Interviewer: The target is an integron gene cassette protein from bacteria: MEQYISVYTRQQAIEDGFLVAINSLSSKLDGLAKEHYKHPICFTSALWTVVDKAVKNEKWLNDLEGVIHDILWMSRAYKTHLSPSAVHFTVIITGAGRKRNHILELHVHGGDQGEPVITIGYPEDF

The starting minibinder is: NVPKVGITALFFFARSLGYSDDVADMYSIFYRGMYRASQQGDLTLERIRKIFGFEDPEEFARLFSQFLIDFVAFLEEMARRQ

Designer: Nothing here is measured in a lab; every structure and outcome is a computed prediction.

Interviewer: The first round is G6S, at a binder loop glycine that grazes target H69, D70 and W73. Do you estimate that it improves, impairs or maintains binding?

Designer: It likely improves binding. Serine hydrogen-bonds to D70 and rests against W73, so its small hydroxyl probably anchors the loop. This becomes the parent sequence, which changes only when a variant ranks better.

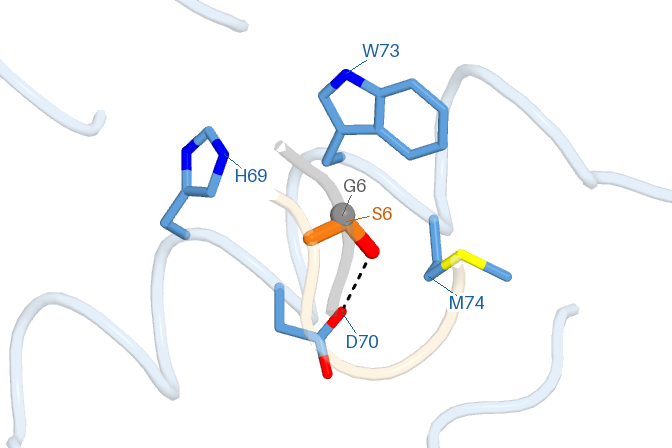
G6S, with the old residue gray, the new one orange, and target H69, D70, W73 and M74 blue. Each close-up shows one of several predicted models, with close polar atoms joined by dashes; the text follows the consensus of the predictions, so the two can differ.

Interviewer: Binder A9, in helix 1, touches target W73. Would ordering A9E give me a better binder?

Designer: Yes, a better one is predicted, and we keep it. Glutamate lies against target W73 and Y78 and hydrogen-bonds to them, apparently outweighing binder F12's lost contact with target M74.

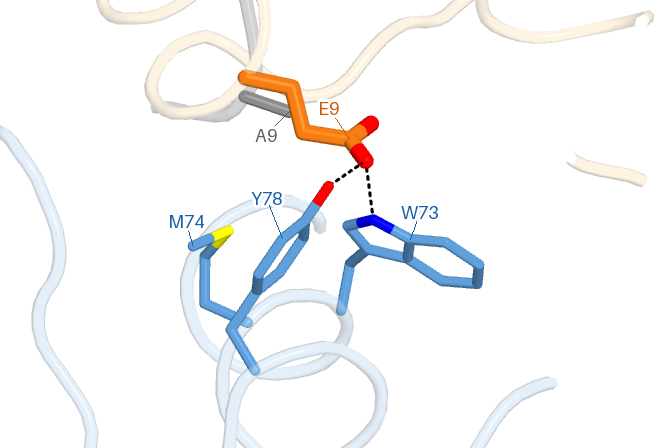
A9E beside target W73, M74 and Y78.

Interviewer: In helix 2, binder D25 touches target W60 and salt-bridges to R100. Would D25W compromise the hold?

Designer: Yes, likely severely, so D25 stays. Tryptophan leans on target T94 and R100, the pose shifts, and R100 loses its salt bridges to binder positions 21 and 25. Bulk seems a poor substitute for charge here.

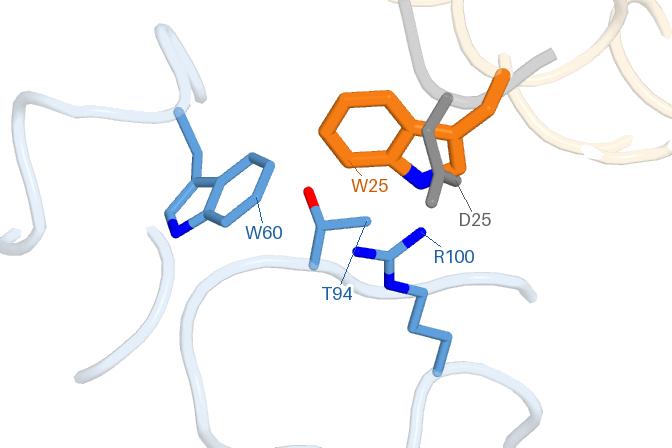
D25W beside target W60, T94 and R100.

Interviewer: The binder's loop residue K4 rests on target H69. Does K4R weaken the interaction?

Designer: No, the modelled interaction tightens, and R4 carries forward. It keeps H69 and adds salt bridges to target D63 and E65, probably because arginine's broad charged tip spans them better than lysine's.

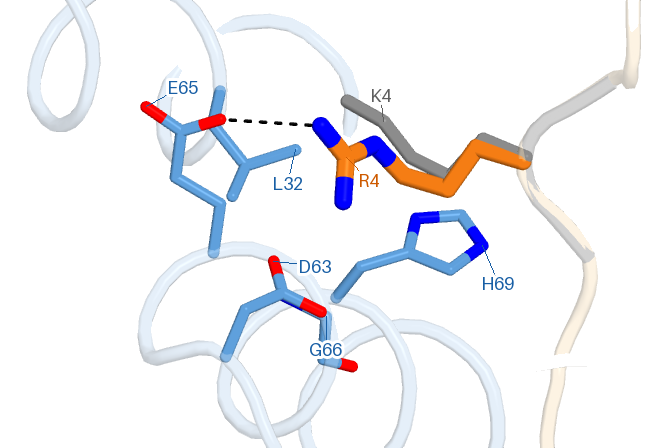
K4R beside target D63, E65 and H69.

Interviewer: Binder F11, in helix 1, touches target I92 and R100, while binder S28, in helix 2, has no steady contact. What is your estimate for F11W with S28L?

Designer: Binding likely improves, and both join the parent sequence. Tryptophan keeps the same partners, and leucine brushes target I92 and T94. Extra nonpolar surface may fill out this patch, but neither mutation can take the credit alone.

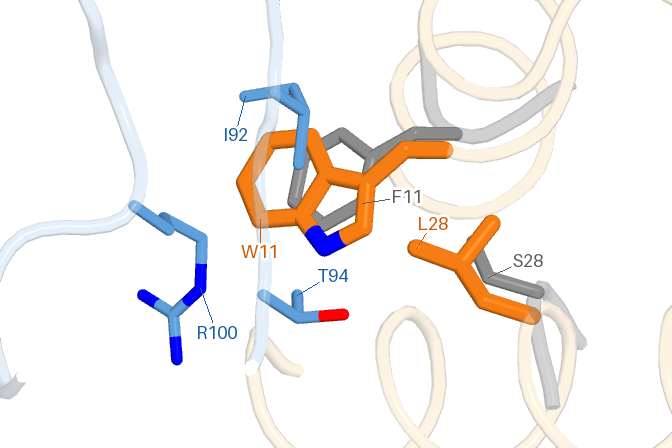
F11W and S28L beside target I92, T94 and R100.

Interviewer: Binder T8, in helix 1, hydrogen-bonds to target D70 and the I92 backbone, nestling among M74, V91 and I92. Would T8E make a better binder?

Designer: No, a far worse one is predicted. Glutamate keeps the other partners but loses the bonds to D70, as does binder S6. A longer, negative side chain probably sits badly beside that aspartate.

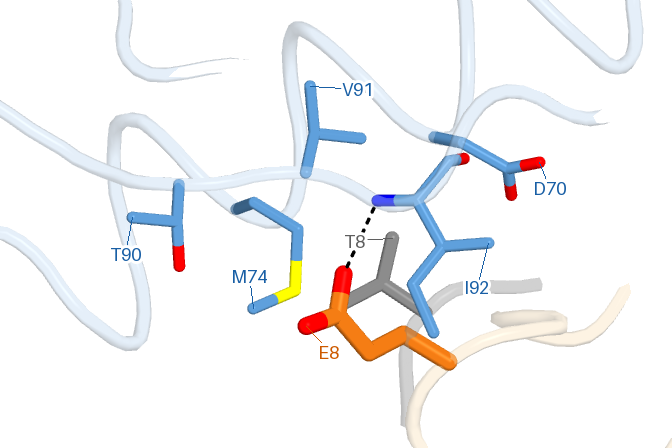
T8E beside target D70, M74, V91 and I92.

Interviewer: Next door, binder I7 touches target D70 and bonds to it through its own backbone. Would I7Q loosen the hold?

Designer: Unlikely; the predicted hold is about the same, and I7 stays. The backbone bond survives, which may explain the tolerance, although binder R4 loses its bridge to target D63.

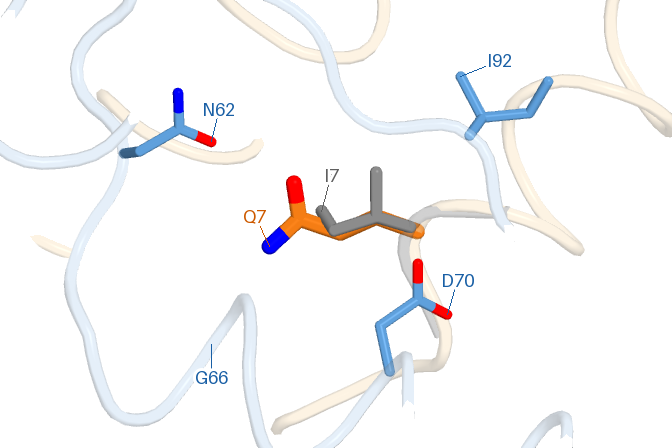
I7Q beside target N62, G66, D70 and I92.

Interviewer: In the binder's loop, R4 bridges target D63 and E65, while binder V5 skims target H69. Does R4N with V5R weaken the interaction?

Designer: Yes, the computed interaction weakens. Both new residues only graze H69. Losing the salt bridges is the likely cause, and an arginine one position along does not restore them, though this round cannot separate the mutations.

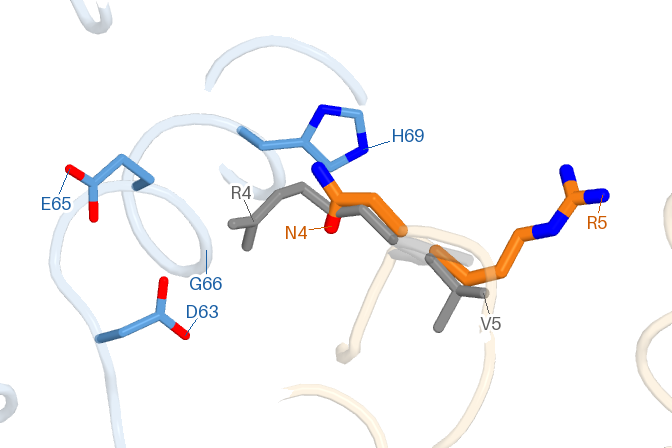
R4N and V5R beside target D63, E65 and H69.

Interviewer: Starting from that same bridging arginine, does R4H improve, impair or maintain binding?

Designer: It likely impairs binding. Histidine meets target G66 and H69 but forms no salt bridge, presumably because it is shorter and mostly uncharged.

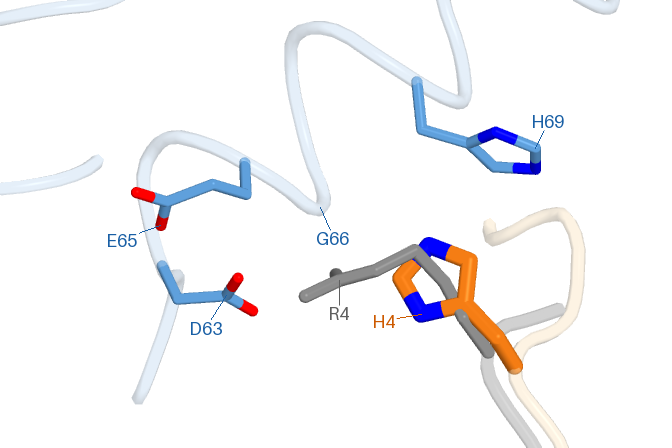
R4H beside target D63, E65, G66 and H69.

Interviewer: Binder F52, in helix 3, has no lasting contact with the target. Would ordering F52V get me a better binder?

Designer: Yes, by prediction, so it enters the parent sequence. Valine scarcely reaches target L61, and the contacts don't explain the gain.

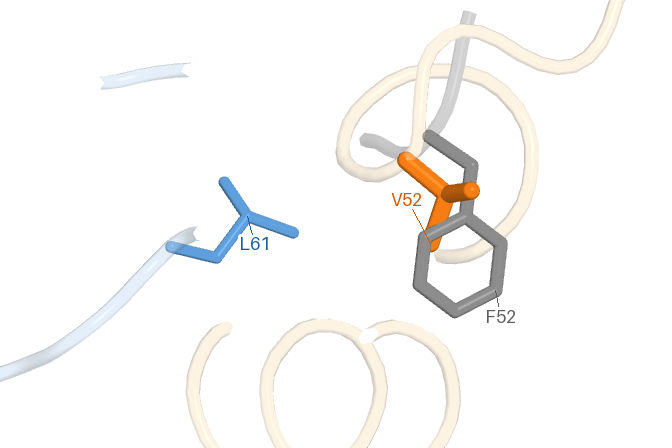
F52V beside target L61.

Interviewer: Back at binder I7, which lies against target D70, would I7M compromise the hold?

Designer: Unlikely; the modelled hold stays level, so I7 remains. Like glutamine, methionine gives up the packing against D70 but retains the backbone bond, suggesting that the main chain matters more here.

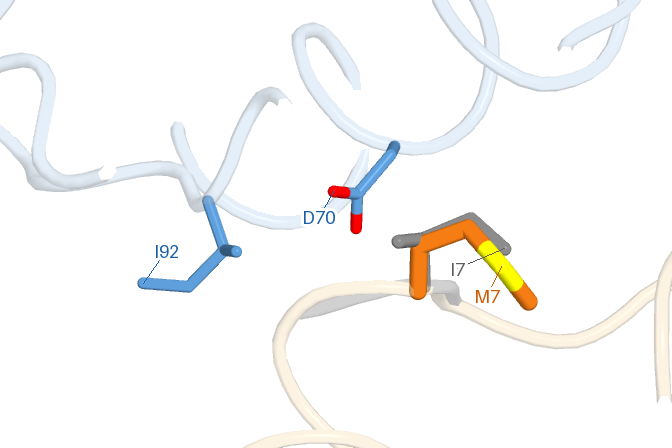
I7M beside target D70 and I92.

Interviewer: Binder D25 still meets target W60 and pairs with R100. Does D25E weaken the interaction?

Designer: No, the predicted interaction is essentially unaffected, and D25 stays. Glutamate preserves those contacts. Set beside the tryptophan result, this suggests that charge matters more than exact length.

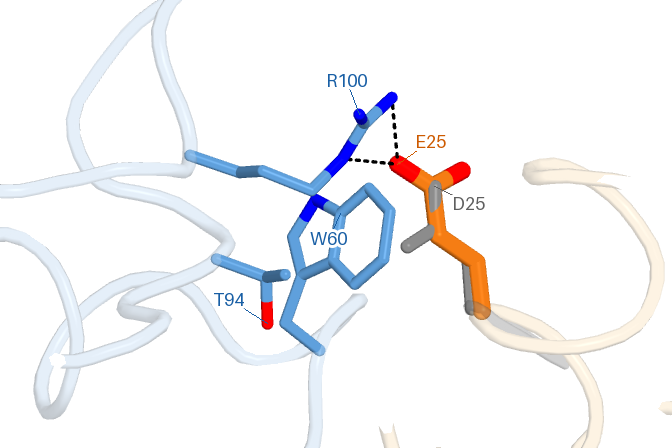
D25E beside target W60, T94 and R100.

Interviewer: Binder R4 bridges target D63 and E65, and binder S6 bonds to target D70. How do you expect R4K with S6F to affect binding?

Designer: It likely impairs binding greatly. Lysine touches only target H69, while phenylalanine lies against H69 and W73. The salt bridges and the serine's hydrogen bond are gone, and each loss plausibly contributes.

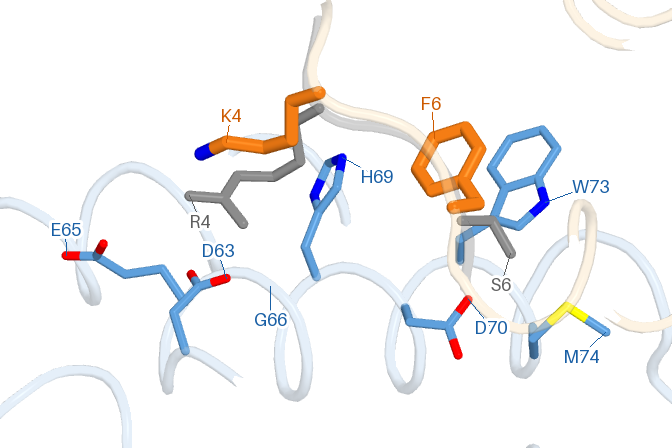
R4K and S6F beside target D63, E65, H69, D70 and W73.

Interviewer: Binder G33, in helix 2, just brushes target L61. Would G33A give me a better binder?

Designer: No, an equivalent one is expected, so glycine remains. Alanine's contact with L61 is just as faint, and its methyl group seems to add little.

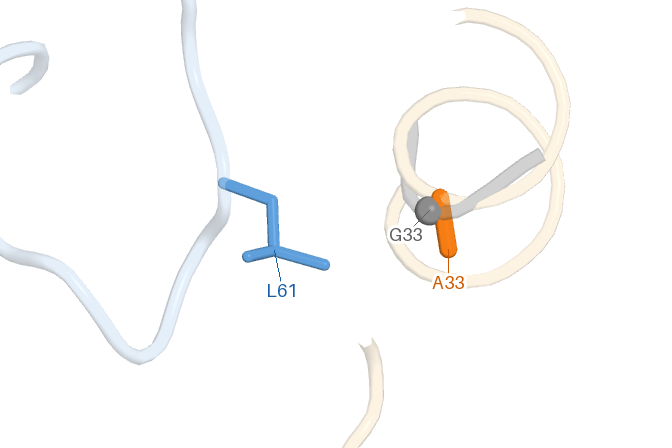
G33A beside target L61.

Interviewer: In the same helix, binder D21 salt-bridges to target R100. Would D21E put the hold at risk?

Designer: Unlikely; the computed hold is much the same, and D21 stays. Glutamate makes the same bridge, probably because the flexible arginine accommodates either acid.

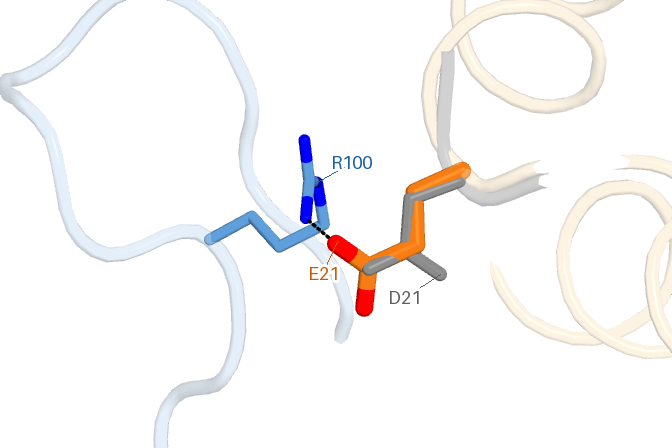
D21E beside target R100.

Interviewer: Binder T8 bonds to target D70 and I92. Binder R32, in helix 2, bonds to target N62, T94 and the W60 backbone. Does T8L with R32V weaken the interaction?

Designer: Yes, the predicted interaction is far weaker. No reliable pose emerges, so new contacts can't be described. Neither replacement side chain can hydrogen-bond, a plausible cause, but the blame can't be divided.

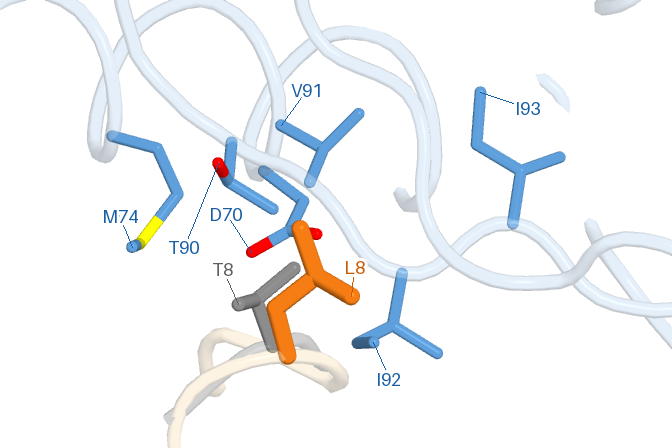
T8L, with the variant laid onto the earlier design's pose, beside target D70, M74, V91 and I92.

Interviewer: Binder E9 hydrogen-bonds to target W73 and Y78. Does E9K improve, impair or maintain binding?

Designer: It likely impairs binding. Lysine lies along target W73, M74 and Y78 and still bonds to Y78, but not to W73. The tryptophan's ring NH probably favors an acceptor, which neither a lysine nor an alanine side chain supplies.

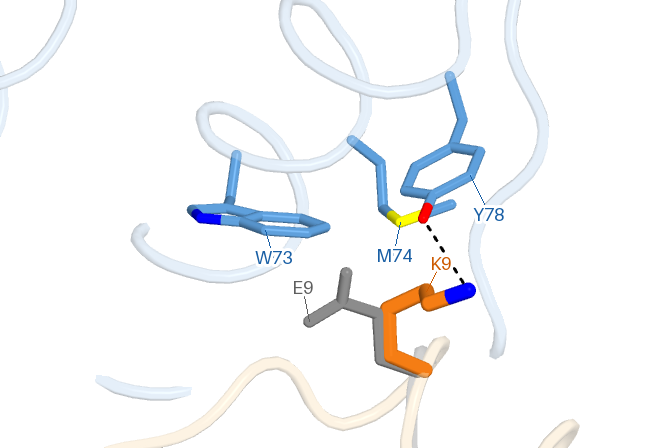
E9K beside target W73, M74 and Y78.

Interviewer: Binder N1, at the loop's tip, makes no steady contact with the target. Would ordering N1S give me a better binder?

Designer: No, it is predicted to be equivalent, and N1 stays. Serine also finds no lasting partner, as might be expected away from the interface.

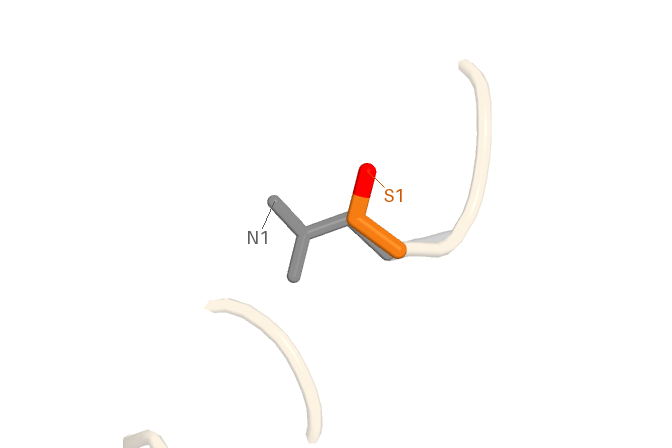
N1S, with no target residue close enough to be drawn.

Interviewer: Which design ranks best overall?

Designer: The one carrying K4R, G6S, A9E, F11W, S28L and F52V, which ranks far above the start and has a confidently predicted interface: NVPRVSITELWFFARSLGYSDDVADMYLIFYRGMYRASQQGDLTLERIRKIVGFEDPEEFARLFSQFLIDFVAFLEEMARRQ

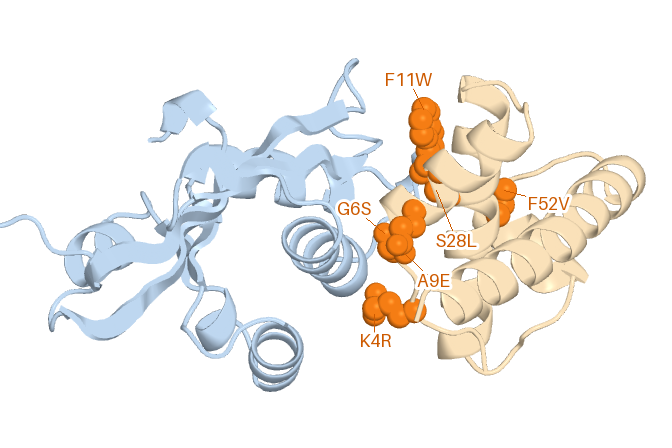
The whole final complex, with the target pale blue, the binder pale orange, and side chains that differ from the start as orange spheres.

Interviewer: What does this target want from a binder?

Designer: The predictions favor small hydroxyl side chains around target D70: serine at binder position 6, and threonine at 8, where it also fits against target M74, V91 and I92. They favor arginine at binder position 4 for target D63 and E65, and glutamate at binder position 9 to accept hydrogen bonds from target W73 and Y78.

Acids at binder positions 21 and 25 suit target R100, with either length tolerated. Binder R32 looks worth keeping for its bonds to target W60, N62 and T94, though it is never changed alone. The binder's W11 and L28 are favored as a pair, and V52 for unclear reasons, while positions 1, 7 and 33 tolerate the substitutions tried.

The predictions argue against glutamate at binder position 8, a bulky aromatic at 25, lysine at 9, and giving up the arginine at 4. In general, they disfavor trading this interface's hydrogen bonds and salt bridges for nonpolar bulk.